Biochemist: The target is cobalt-precorrin 5A hydrolase from Nocardiaceae, possibly just one domain of it: MRKAPGVGKVPEGIWVGVGIRPEASADEIEAALGILDGTDEVLGIATLDRRVDHPALVEVARRRSVPIRGFAATDLAAVAVPTPSERVRDAVGSPAVAEAAAILAAGGGPLVVPKRSYRSVTVAAARKVS

The starting binder is an antibody Fv: VH: QVQLVQSGAEVKKTGSSVKVSCKASGYTFTNAVFHWVRQAPGQALEWMGHFIVMSNEAKYNDKFKGRVTLTVDRSMSTAYMELSSLRSEDTAMYYCKTIDNTLDYWGQGTMVTVSS VL: DIVMTQSPDSLAVSLGERATINCKSSQSLTESDGKIADLTWYQQKPGQPPKLLIYWASKRASGVPDRFSGSGSGTDFTLTISSLQAEDVAVYYCQNSYDLPYTFGQGTKVEIK

In silico complex, binder last:
């Protein structure tokens, strides 16, 4: 049985990297994630270590029934991302966190949704590699 | 209302292990991140590590890595901290903690006394 | 590891007077946008677990009296009790909430003079 490109096998899922400010709301996070709806299976949310118990992020992960993984700032800074010229402080800010966390959680897999920002939230997605 | 109830006091000999339980109620267990913090008598608080229930993953303070194991039992809504190769310096009150909606909640503490 | 240093180690203050506790971190706890610092203050009374007072350096937790205030950014932080009450006798701890491990200061014991 032949299928169109991208149909006929379950694609490897994606990890969604999320960079957020401390005061980010669940509605802001959901709005930012909305650009990913209907693409691939979301395997989990990846973020900076100090965000893993952020109440808005935890609530969004619960609604979507996905895990949250945290990463150290130093591990995130070591990941090659499309904006490598960002300053060291910016490397651990919301935009840099999203792409790097997605790639790390995905096991080094390719970035398939580059960073997109909405208010205090930045999201990106990387495809899991086996 | 979030509640964390810890297991009772333990008296242990050096070289043995202790496993402290922390039973959670009043919120969704799968959303929890359990932190473990200890305090030797008259001493400062010391962060030991945390466990992220949704990802089934622990991270540790390097000072304790290798001796501390954090786990959960989802069916019992209970988090566990196991400390191995006990020393007299491990005599302390051990706390579990979680965060819900910007407030944190602490267990009552479990005194672990280590003697030779 | 981020080292948290409190001063003084102990403090005796008359009832109704101001108590001031300082906390210094070995590196900045300020978020990249410069607006929030990931510094937490706890109160601990004898025989009790710690109680959250202040998060983000200056935000009072729910139910904490407004005589408690936090300030500071970067590496230098202050907890102030504007008018000390009898029930404020406790040990106060600052905590790095910025990076693992989430280290605590050594504590400041507050007593009534």
């Amino acid at each position: 049985m032949r299928k169109a490109p991208g149909v006929g096998k379950v694609p490897e899922g994606i990890w969604v990297g999320v960079g957020i400010r401390p005061e980010a709301s669940a509605d802001e996070i959901e709005a930012a994630l909305g650009i990913l709806d209907g693409t691939d299976e979301v395997l989990g949310i990846a973020t900076l270590d100090r965000r893993v118990d952020h109440p808005a992020l935890v609530e969004v992960a619960r609604r979507r029934s996905v895990p949250i993984r945290g990463f150290a700032a130093t591990d995130l800074a070591a990941v090659a991302v499309p904006t490598p010229s960002e300053r060291v402080r910016d490397a651990v800010g919301s935009p840099a966190v999203a792409e790097a966390a997605a790639i790390l959680a995905a096991g080094g897999g390719p970035l398939v949704v580059p960073k997109r920002s909405y208010r205090s939230v930045t999201v990106a997605a990387a495809r899991k590699v086996s | 209302q979030v509640q964390l109830v810890q297991s009772g006091a333990e008296v242990k000999k050096t070289g043995s292990s202790v496993k402290v339980s922390c039973k959670a109620s009043g919120y969704t267990f799968t959303n929890a991140v359990f932190h473990w913090v200890r305090q030797a008598p008259g001493q400062a608080l010391e962060w030991m590590g945390h466990f992220i229930v949704m990802s089934n993953e622990a991270k540790y303070n390097d000072k304790f890595k290798g001796r501390v194991t954090l786990t959960v039992d989802r069916s019992m809504s209970t988090a566990y901290m196991e400390l191995s190769s006990l020393r007299s310096e491990d005599t302390a009150m051990y706390y579990c903690k979680t965060i819900d909606n910007t407030l944190d909640y602490w267990g009552q503490g479990t005194m672990v006394t280590v003697s030779s | 590891d981020i080292v948290m240093t409190q001063s003084p180690d102990s403090l005796a203050v008359s009832l109704g007077e101001r108590a001031t506790i300082n906390c210094k971190s070995s590196q900045s706890l300020t978020e990249s946008d410069g607006k929030i610092a990931d510094l937490t203050w706890y109160q601990q009374k004898p025989g009790q677990p710690p109680k959250l007072l202040i998060y983000w350096a200056s935000k009072r937790a729910s139910g904490v009296p407004d005589r408690f205030s936090g300030s500071g950014s970067g590496t230098d932080f202050t907890l102030t009790i504007s008018s000390l009450q009898a029930e404020d006798v406790a040990v106060y701890y600052c905590q790095n909430s910025y990076d693992l491990p989430y280290t605590f200061g050594q504590g400041t014991k507050v007593e009534i003079k």

How does it sit?

Structural biologist: All the structures and binding changes here are computed, not measured. Numbering is sequential along each chain; H: and L: mark the antibody's heavy and light chains, and unprefixed residues are the target's. The light chain faces the R21–P22 loop and the helical residues D49, R50 and R51. The heavy chain covers V52 and D53, with CDR-H2 running along the strand from I68 to G70.

Biochemist: The first trial is H:I52T, in CDR-H2, where the isoleucine packs against V52. Does it make the binder stickier?

Structural biologist: No, it is predicted to be less sticky. Threonine only grazes V52 and I68. It probably gives up hydrophobic contact without reaching a polar partner.

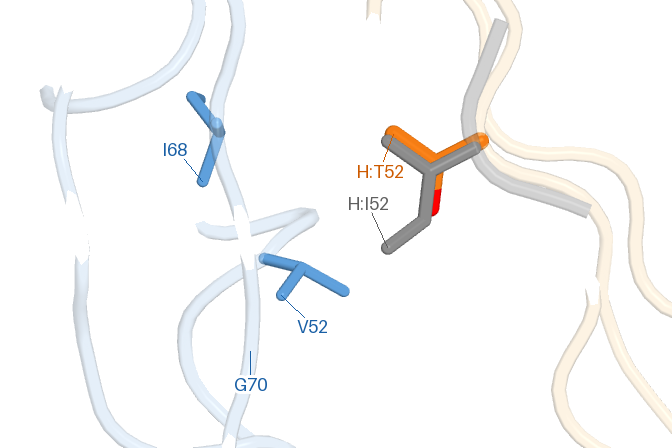
H:I52T near V52, I68 and G70, with the old side chain gray, the new one orange and target residues blue. Dashes in these pictures mark polar contacts in a single prediction; some don't hold up in repeat predictions, and the text doesn't count them.

Biochemist: H:E57, in the same loop, forms a salt bridge with R69. With H:E57R, should we expect improvement?

Structural biologist: No, expect a steep decline. No reliable pose emerges. Putting a positive charge opposite R69 presumably turns attraction into repulsion.

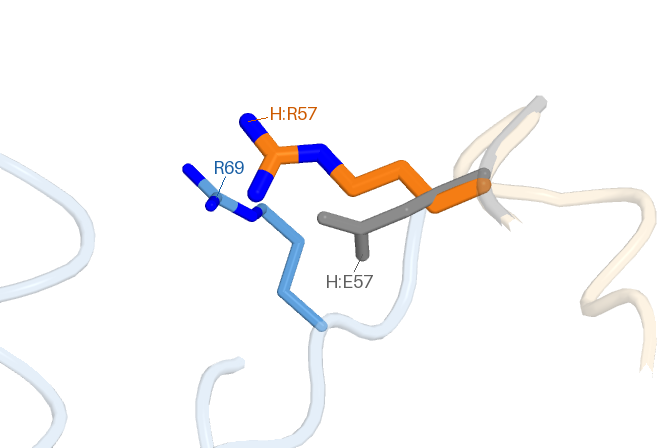
H:E57R beside R69, with the variant laid onto the earlier design's pose.

Biochemist: Next, H:I52V comes with L:D33N. The isoleucine touches V52, and the CDR-L1 aspartate pairs with R21. Stronger or weaker than the working design, which is still the original?

Structural biologist: Much weaker, by prediction, and the binder cannot be placed with confidence. Valine shortens a packing side chain and asparagine removes a charge. Either or both could be responsible.

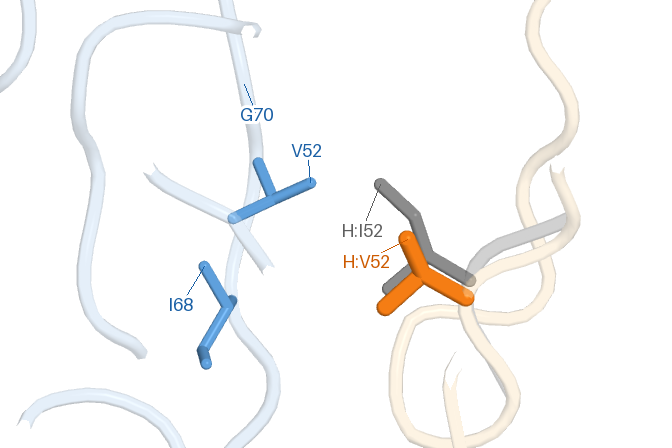
H:I52V with V52, I68 and G70.

Biochemist: What's the verdict on H:I52V with H:S55Y? Besides the isoleucine's V52 contact, that involves a serine lying against P67 and hydrogen-bonding to the I68 backbone.

Structural biologist: Unfavorable: far weaker predicted binding, with no dependable pose. Tyrosine may crowd the strand, but this trial and the previous one share the valine, so we can't separate the causes.

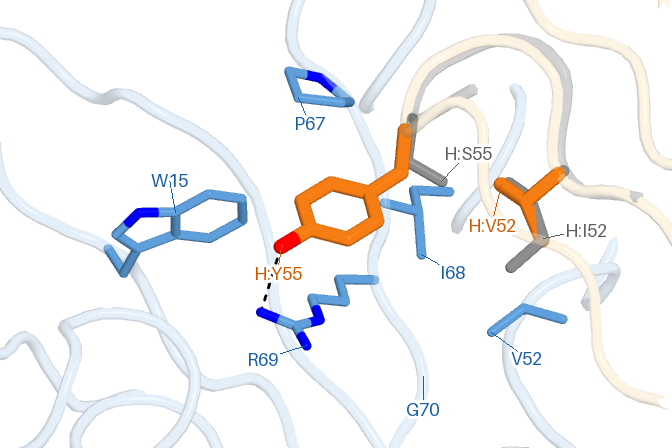
H:S55Y and H:I52V near V52, P67, I68 and R69.

Biochemist: Does H:I52N, replacing that isoleucine against V52, make it stickier?

Structural biologist: Yes, stickier in the prediction, and it becomes the working design. Asparagine hydrogen-bonds to the I68 backbone, while H:S55 loses its own bond there and packs against R69. H:M54 trades A61 and V66 for I68, and L:Y102 gains contact with R50. The amide likely reaches a backbone group that the shorter threonine misses and that isoleucine and valine cannot hydrogen-bond to.

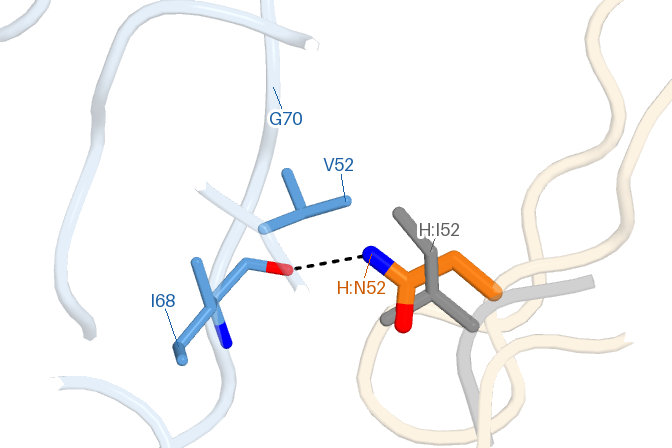
H:I52N with V52, I68 and G70.

Biochemist: If we introduce H:E57A, replacing the glutamate that pairs with R69, should the binder improve?

Structural biologist: No, a large decline is expected, and the pose is uncertain. Alanine brings no repelling charge, so losing the glutamate appears costly in itself.

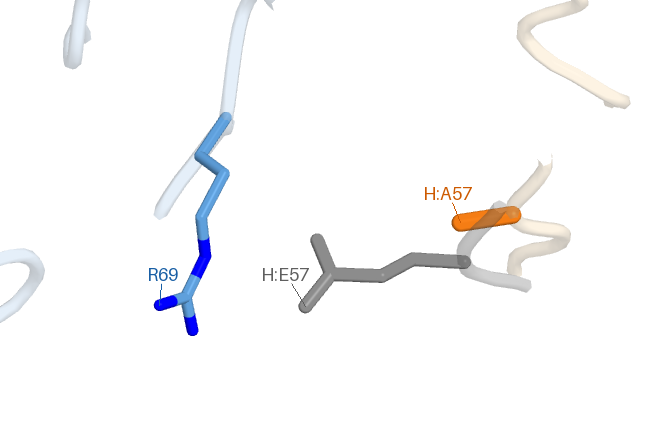
H:E57A beside R69.

Biochemist: Now L:D38E with L:Y98F. The CDR-L1 aspartate forms a salt bridge with R50. The CDR-L3 tyrosine packs against R50 and hydrogen-bonds to it through the backbone. Stronger or weaker?

Structural biologist: A stronger binder in the model, and both substitutions carry forward. L:E38 pairs with R51 as well as R50 and packs against P22 and R50, while L:F98 keeps the tyrosine's contacts. L:D33 swaps packing on R21 for a backbone hydrogen bond, and L:E31 leaves P22. Glutamate's extra reach is a plausible explanation, but neither substitution appears alone.

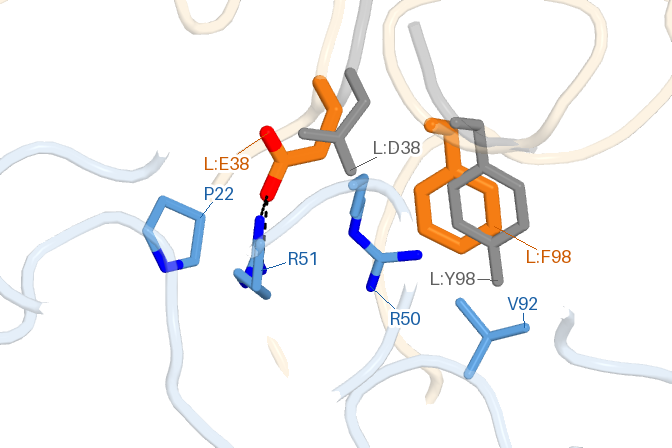
L:D38E and L:Y98F with P22, R50, R51 and V92.

Biochemist: H:I99, in CDR-H3, now just brushes D53. What's the verdict on H:I99N?

Structural biologist: Unfavorable, with much weaker binding predicted. Asparagine does hydrogen-bond to D53, and H:N31 gains contact with V58. However, H:K59 loses its salt bridge with D49, and H:T102 comes off P55. The new bond may come at the expense of the surrounding fit.

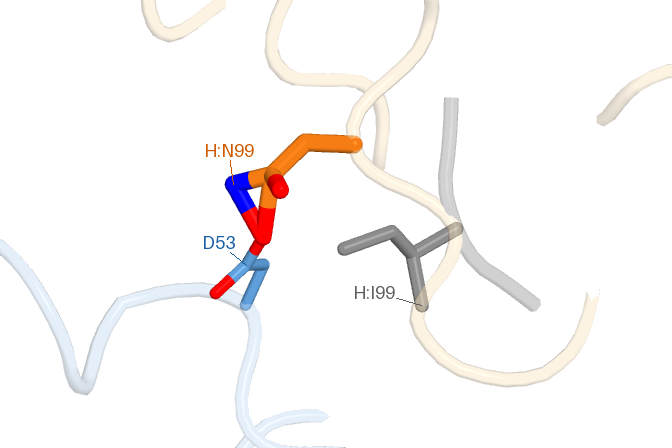
H:I99N beside D53.

Biochemist: H:H35, in CDR-H1, hydrogen-bonds to D53. Does H:H35Y make the binder stickier?

Structural biologist: No, it comes out far less sticky in the prediction, without a trustworthy pose. Tyrosine can donate a hydrogen bond too, but it is probably too long for the space histidine occupies.

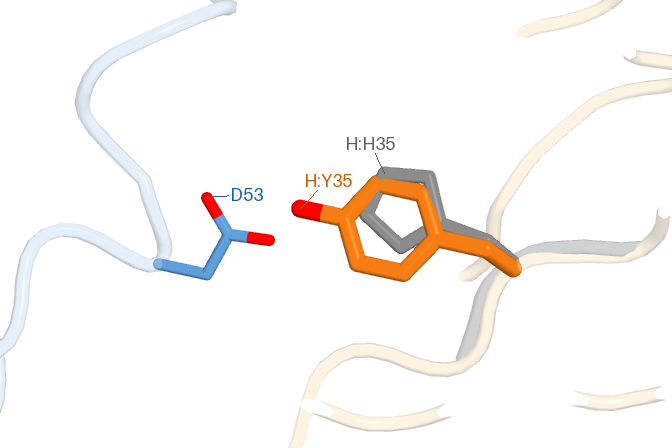
H:H35Y near D53, with the variant overlaid on the earlier design's pose.

Biochemist: Nearby, H:V33 rests against V52 and D53. Should we expect H:V33F to help?

Structural biologist: No, expect a sharp decline. The ring keeps those contacts and reaches V58, but H:H35 loses its hydrogen bond to D53. CDR-H2 also changes its hold: H:M54 leaves I68, and H:S55 returns from R69 to the I68 backbone. The added bulk seems to displace useful interactions, and new packing by H:H50 on D53 and L:D99 on R50 doesn't compensate.

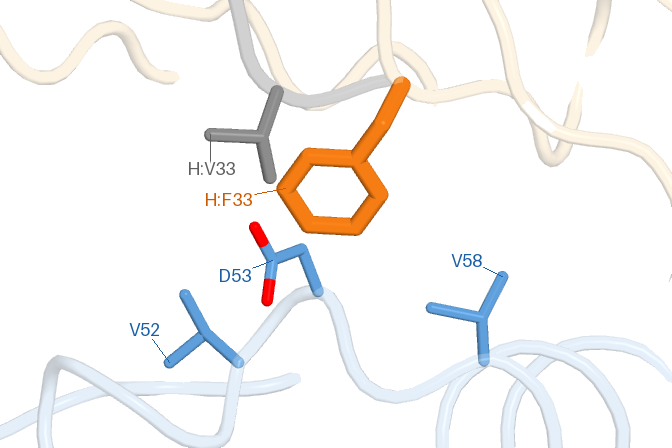
H:V33F with V52, D53 and V58.

Biochemist: H:E57 both packs against R69 and pairs with its charge. Is the H:E57N variant stronger or weaker?

Structural biologist: Much weaker, as modelled, and its placement is unresolved. Arginine, alanine and now a neutral amide all fare badly here, which suggests a need for negative charge, perhaps at glutamate's length.

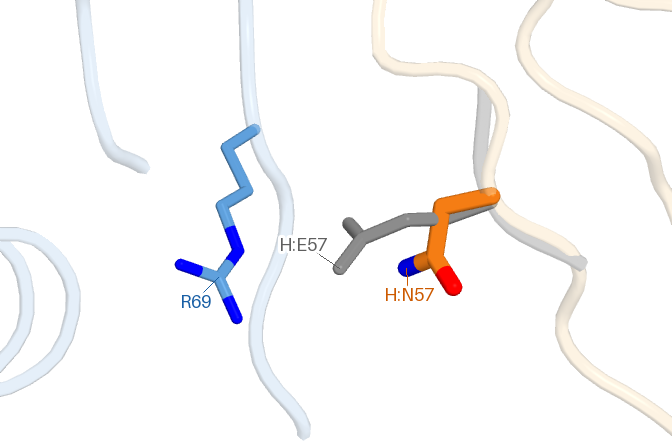
H:E57N beside R69, with the variant laid onto the earlier design's pose.

Biochemist: What's the verdict on H:S55R with L:Y102T? The serine lies against R69. The CDR-L3 tyrosine packs on R50 and hydrogen-bonds to its backbone.

Structural biologist: Unfavorable: predicted binding drops greatly, and no convincing pose is found. Arginine could repel R69, and threonine removes a ring from beside R50. We can't apportion the loss between them.

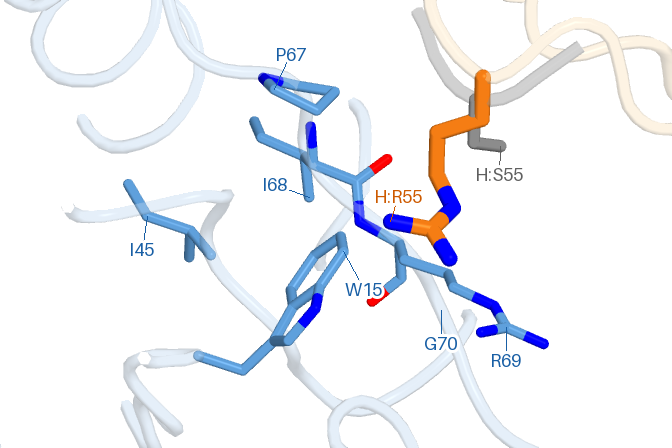
H:S55R near P67, I68 and R69, with the variant overlaid on the earlier design's pose.

Biochemist: L:F98 has its ring against R50 and a backbone hydrogen bond to it. Does L:F98Q make things stickier?

Structural biologist: No, much less sticky, according to the model. The hydrogen bond survives, but the packing goes. L:D33 also loses its backbone bond to R21, and L:E31 replaces L:E38 against P22. Tyrosine and phenylalanine both offer the arginine a flat aromatic surface, which is probably what glutamine lacks.

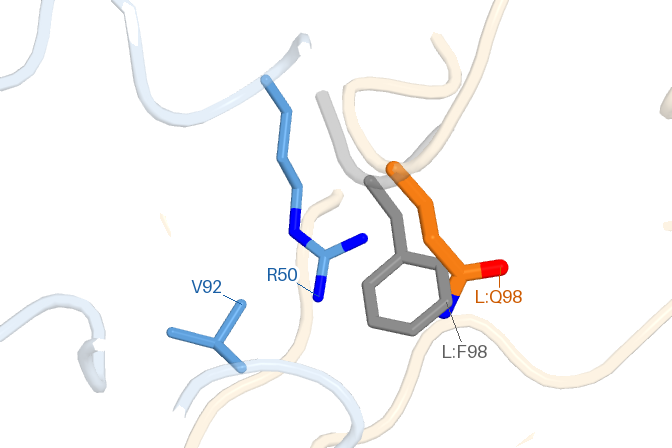
L:F98Q with R50 and V92.

Biochemist: L:E38 pairs with R50 and R51 and touches P22. If we introduce L:E38I, should we expect a gain?

Structural biologist: No, expect a large loss, with no well-defined pose. Aspartate and glutamate both pair with R50, whereas isoleucine likely leaves that charge poorly compensated.

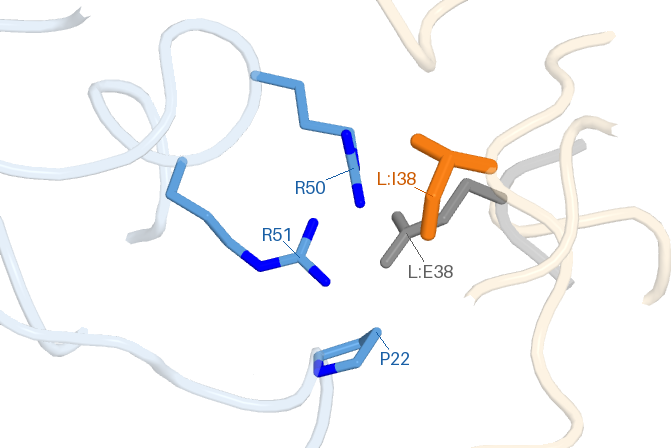
L:E38I with P22, R50 and R51.

Biochemist: L:E31, also in CDR-L1, forms salt bridges with R21, R50 and R51. Is L:E31V stronger or weaker than the working design?

Structural biologist: The prediction is far weaker, and the binding position is uncertain. The glutamate presumably ties this arginine cluster together, which a short, nonpolar valine cannot do.

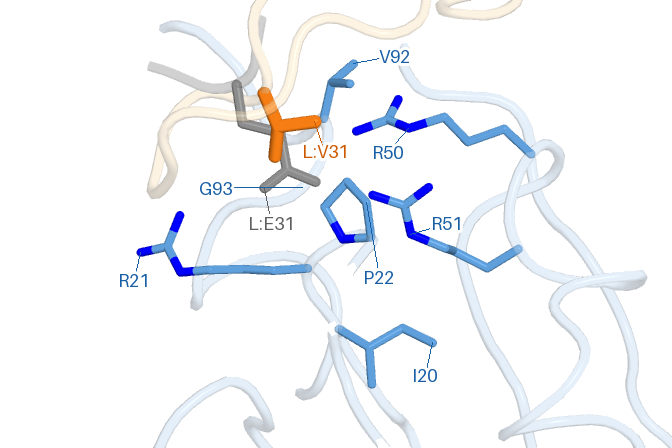
L:E31V near R21, P22, R50 and R51, with the variant laid onto the earlier design's pose.

Biochemist: H:T102, in CDR-H3, packs against P55. What's the verdict on H:T102Y?

Structural biologist: Favorable: stronger predicted binding, so it joins the working design. The tyrosine also packs against P55, while on the other chain L:Y102 loses its hydrogen bond to the R50 backbone. Aromatic rings often sit well against proline, but the contacts alone don't explain the gain.

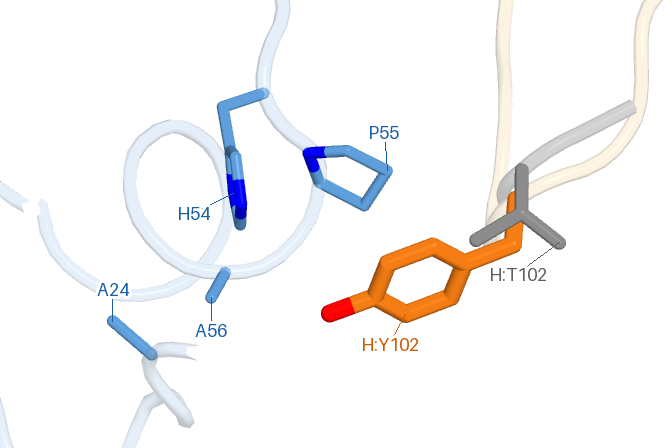
H:T102Y with A24, H54, P55 and A56.

Biochemist: Which design is best overall?

Structural biologist: The one combining H:I52N, H:T102Y, L:D38E and L:Y98F. It is predicted to bind far better than the starting design, with a confidently modelled interface. Its sequence is: VH: QVQLVQSGAEVKKTGSSVKVSCKASGYTFTNAVFHWVRQAPGQALEWMGHFNVMSNEAKYNDKFKGRVTLTVDRSMSTAYMELSSLRSEDTAMYYCKTIDNYLDYWGQGTMVTVSS VL: DIVMTQSPDSLAVSLGERATINCKSSQSLTESDGKIAELTWYQQKPGQPPKLLIYWASKRASGVPDRFSGSGSGTDFTLTISSLQAEDVAVYYCQNSFDLPYTFGQGTKVEIK

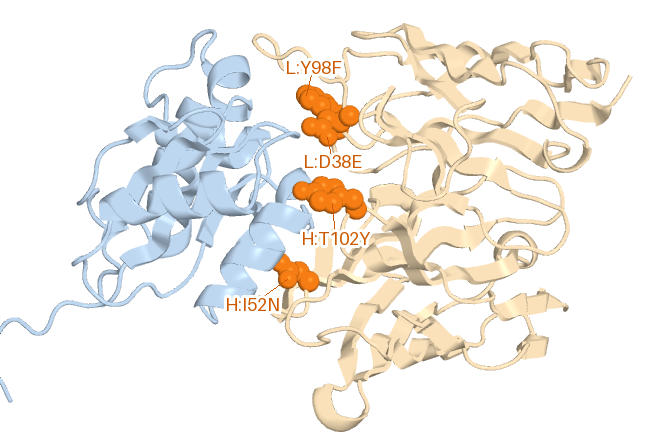
The whole final complex, with the target pale blue, the binder pale orange and side chains that differ from the start as orange spheres.

Biochemist: So what does this target want from a binder?

Structural biologist: The predictions favor acidic side chains facing its arginines: L:E31 and L:E38 at the cluster of R21, R50 and R51, and H:E57 at R69. They also favor an aromatic ring at L:98 against R50, tyrosine at H:102 against P55, and asparagine at H:52 to engage the I68 backbone. Around D53, they prefer keeping the compact H:V33, the hydrogen-bonding H:H35 and the nonpolar H:I99. L:D33, H:S55 and L:Y102 are sensible to retain, though the evidence comes only from paired substitutions.

The predictions argue against neutralizing or reversing the glutamates' charge, and against putting larger rings beside D53. They also discourage adding a hydrogen bond or extra packing where it costs established polar contacts nearby.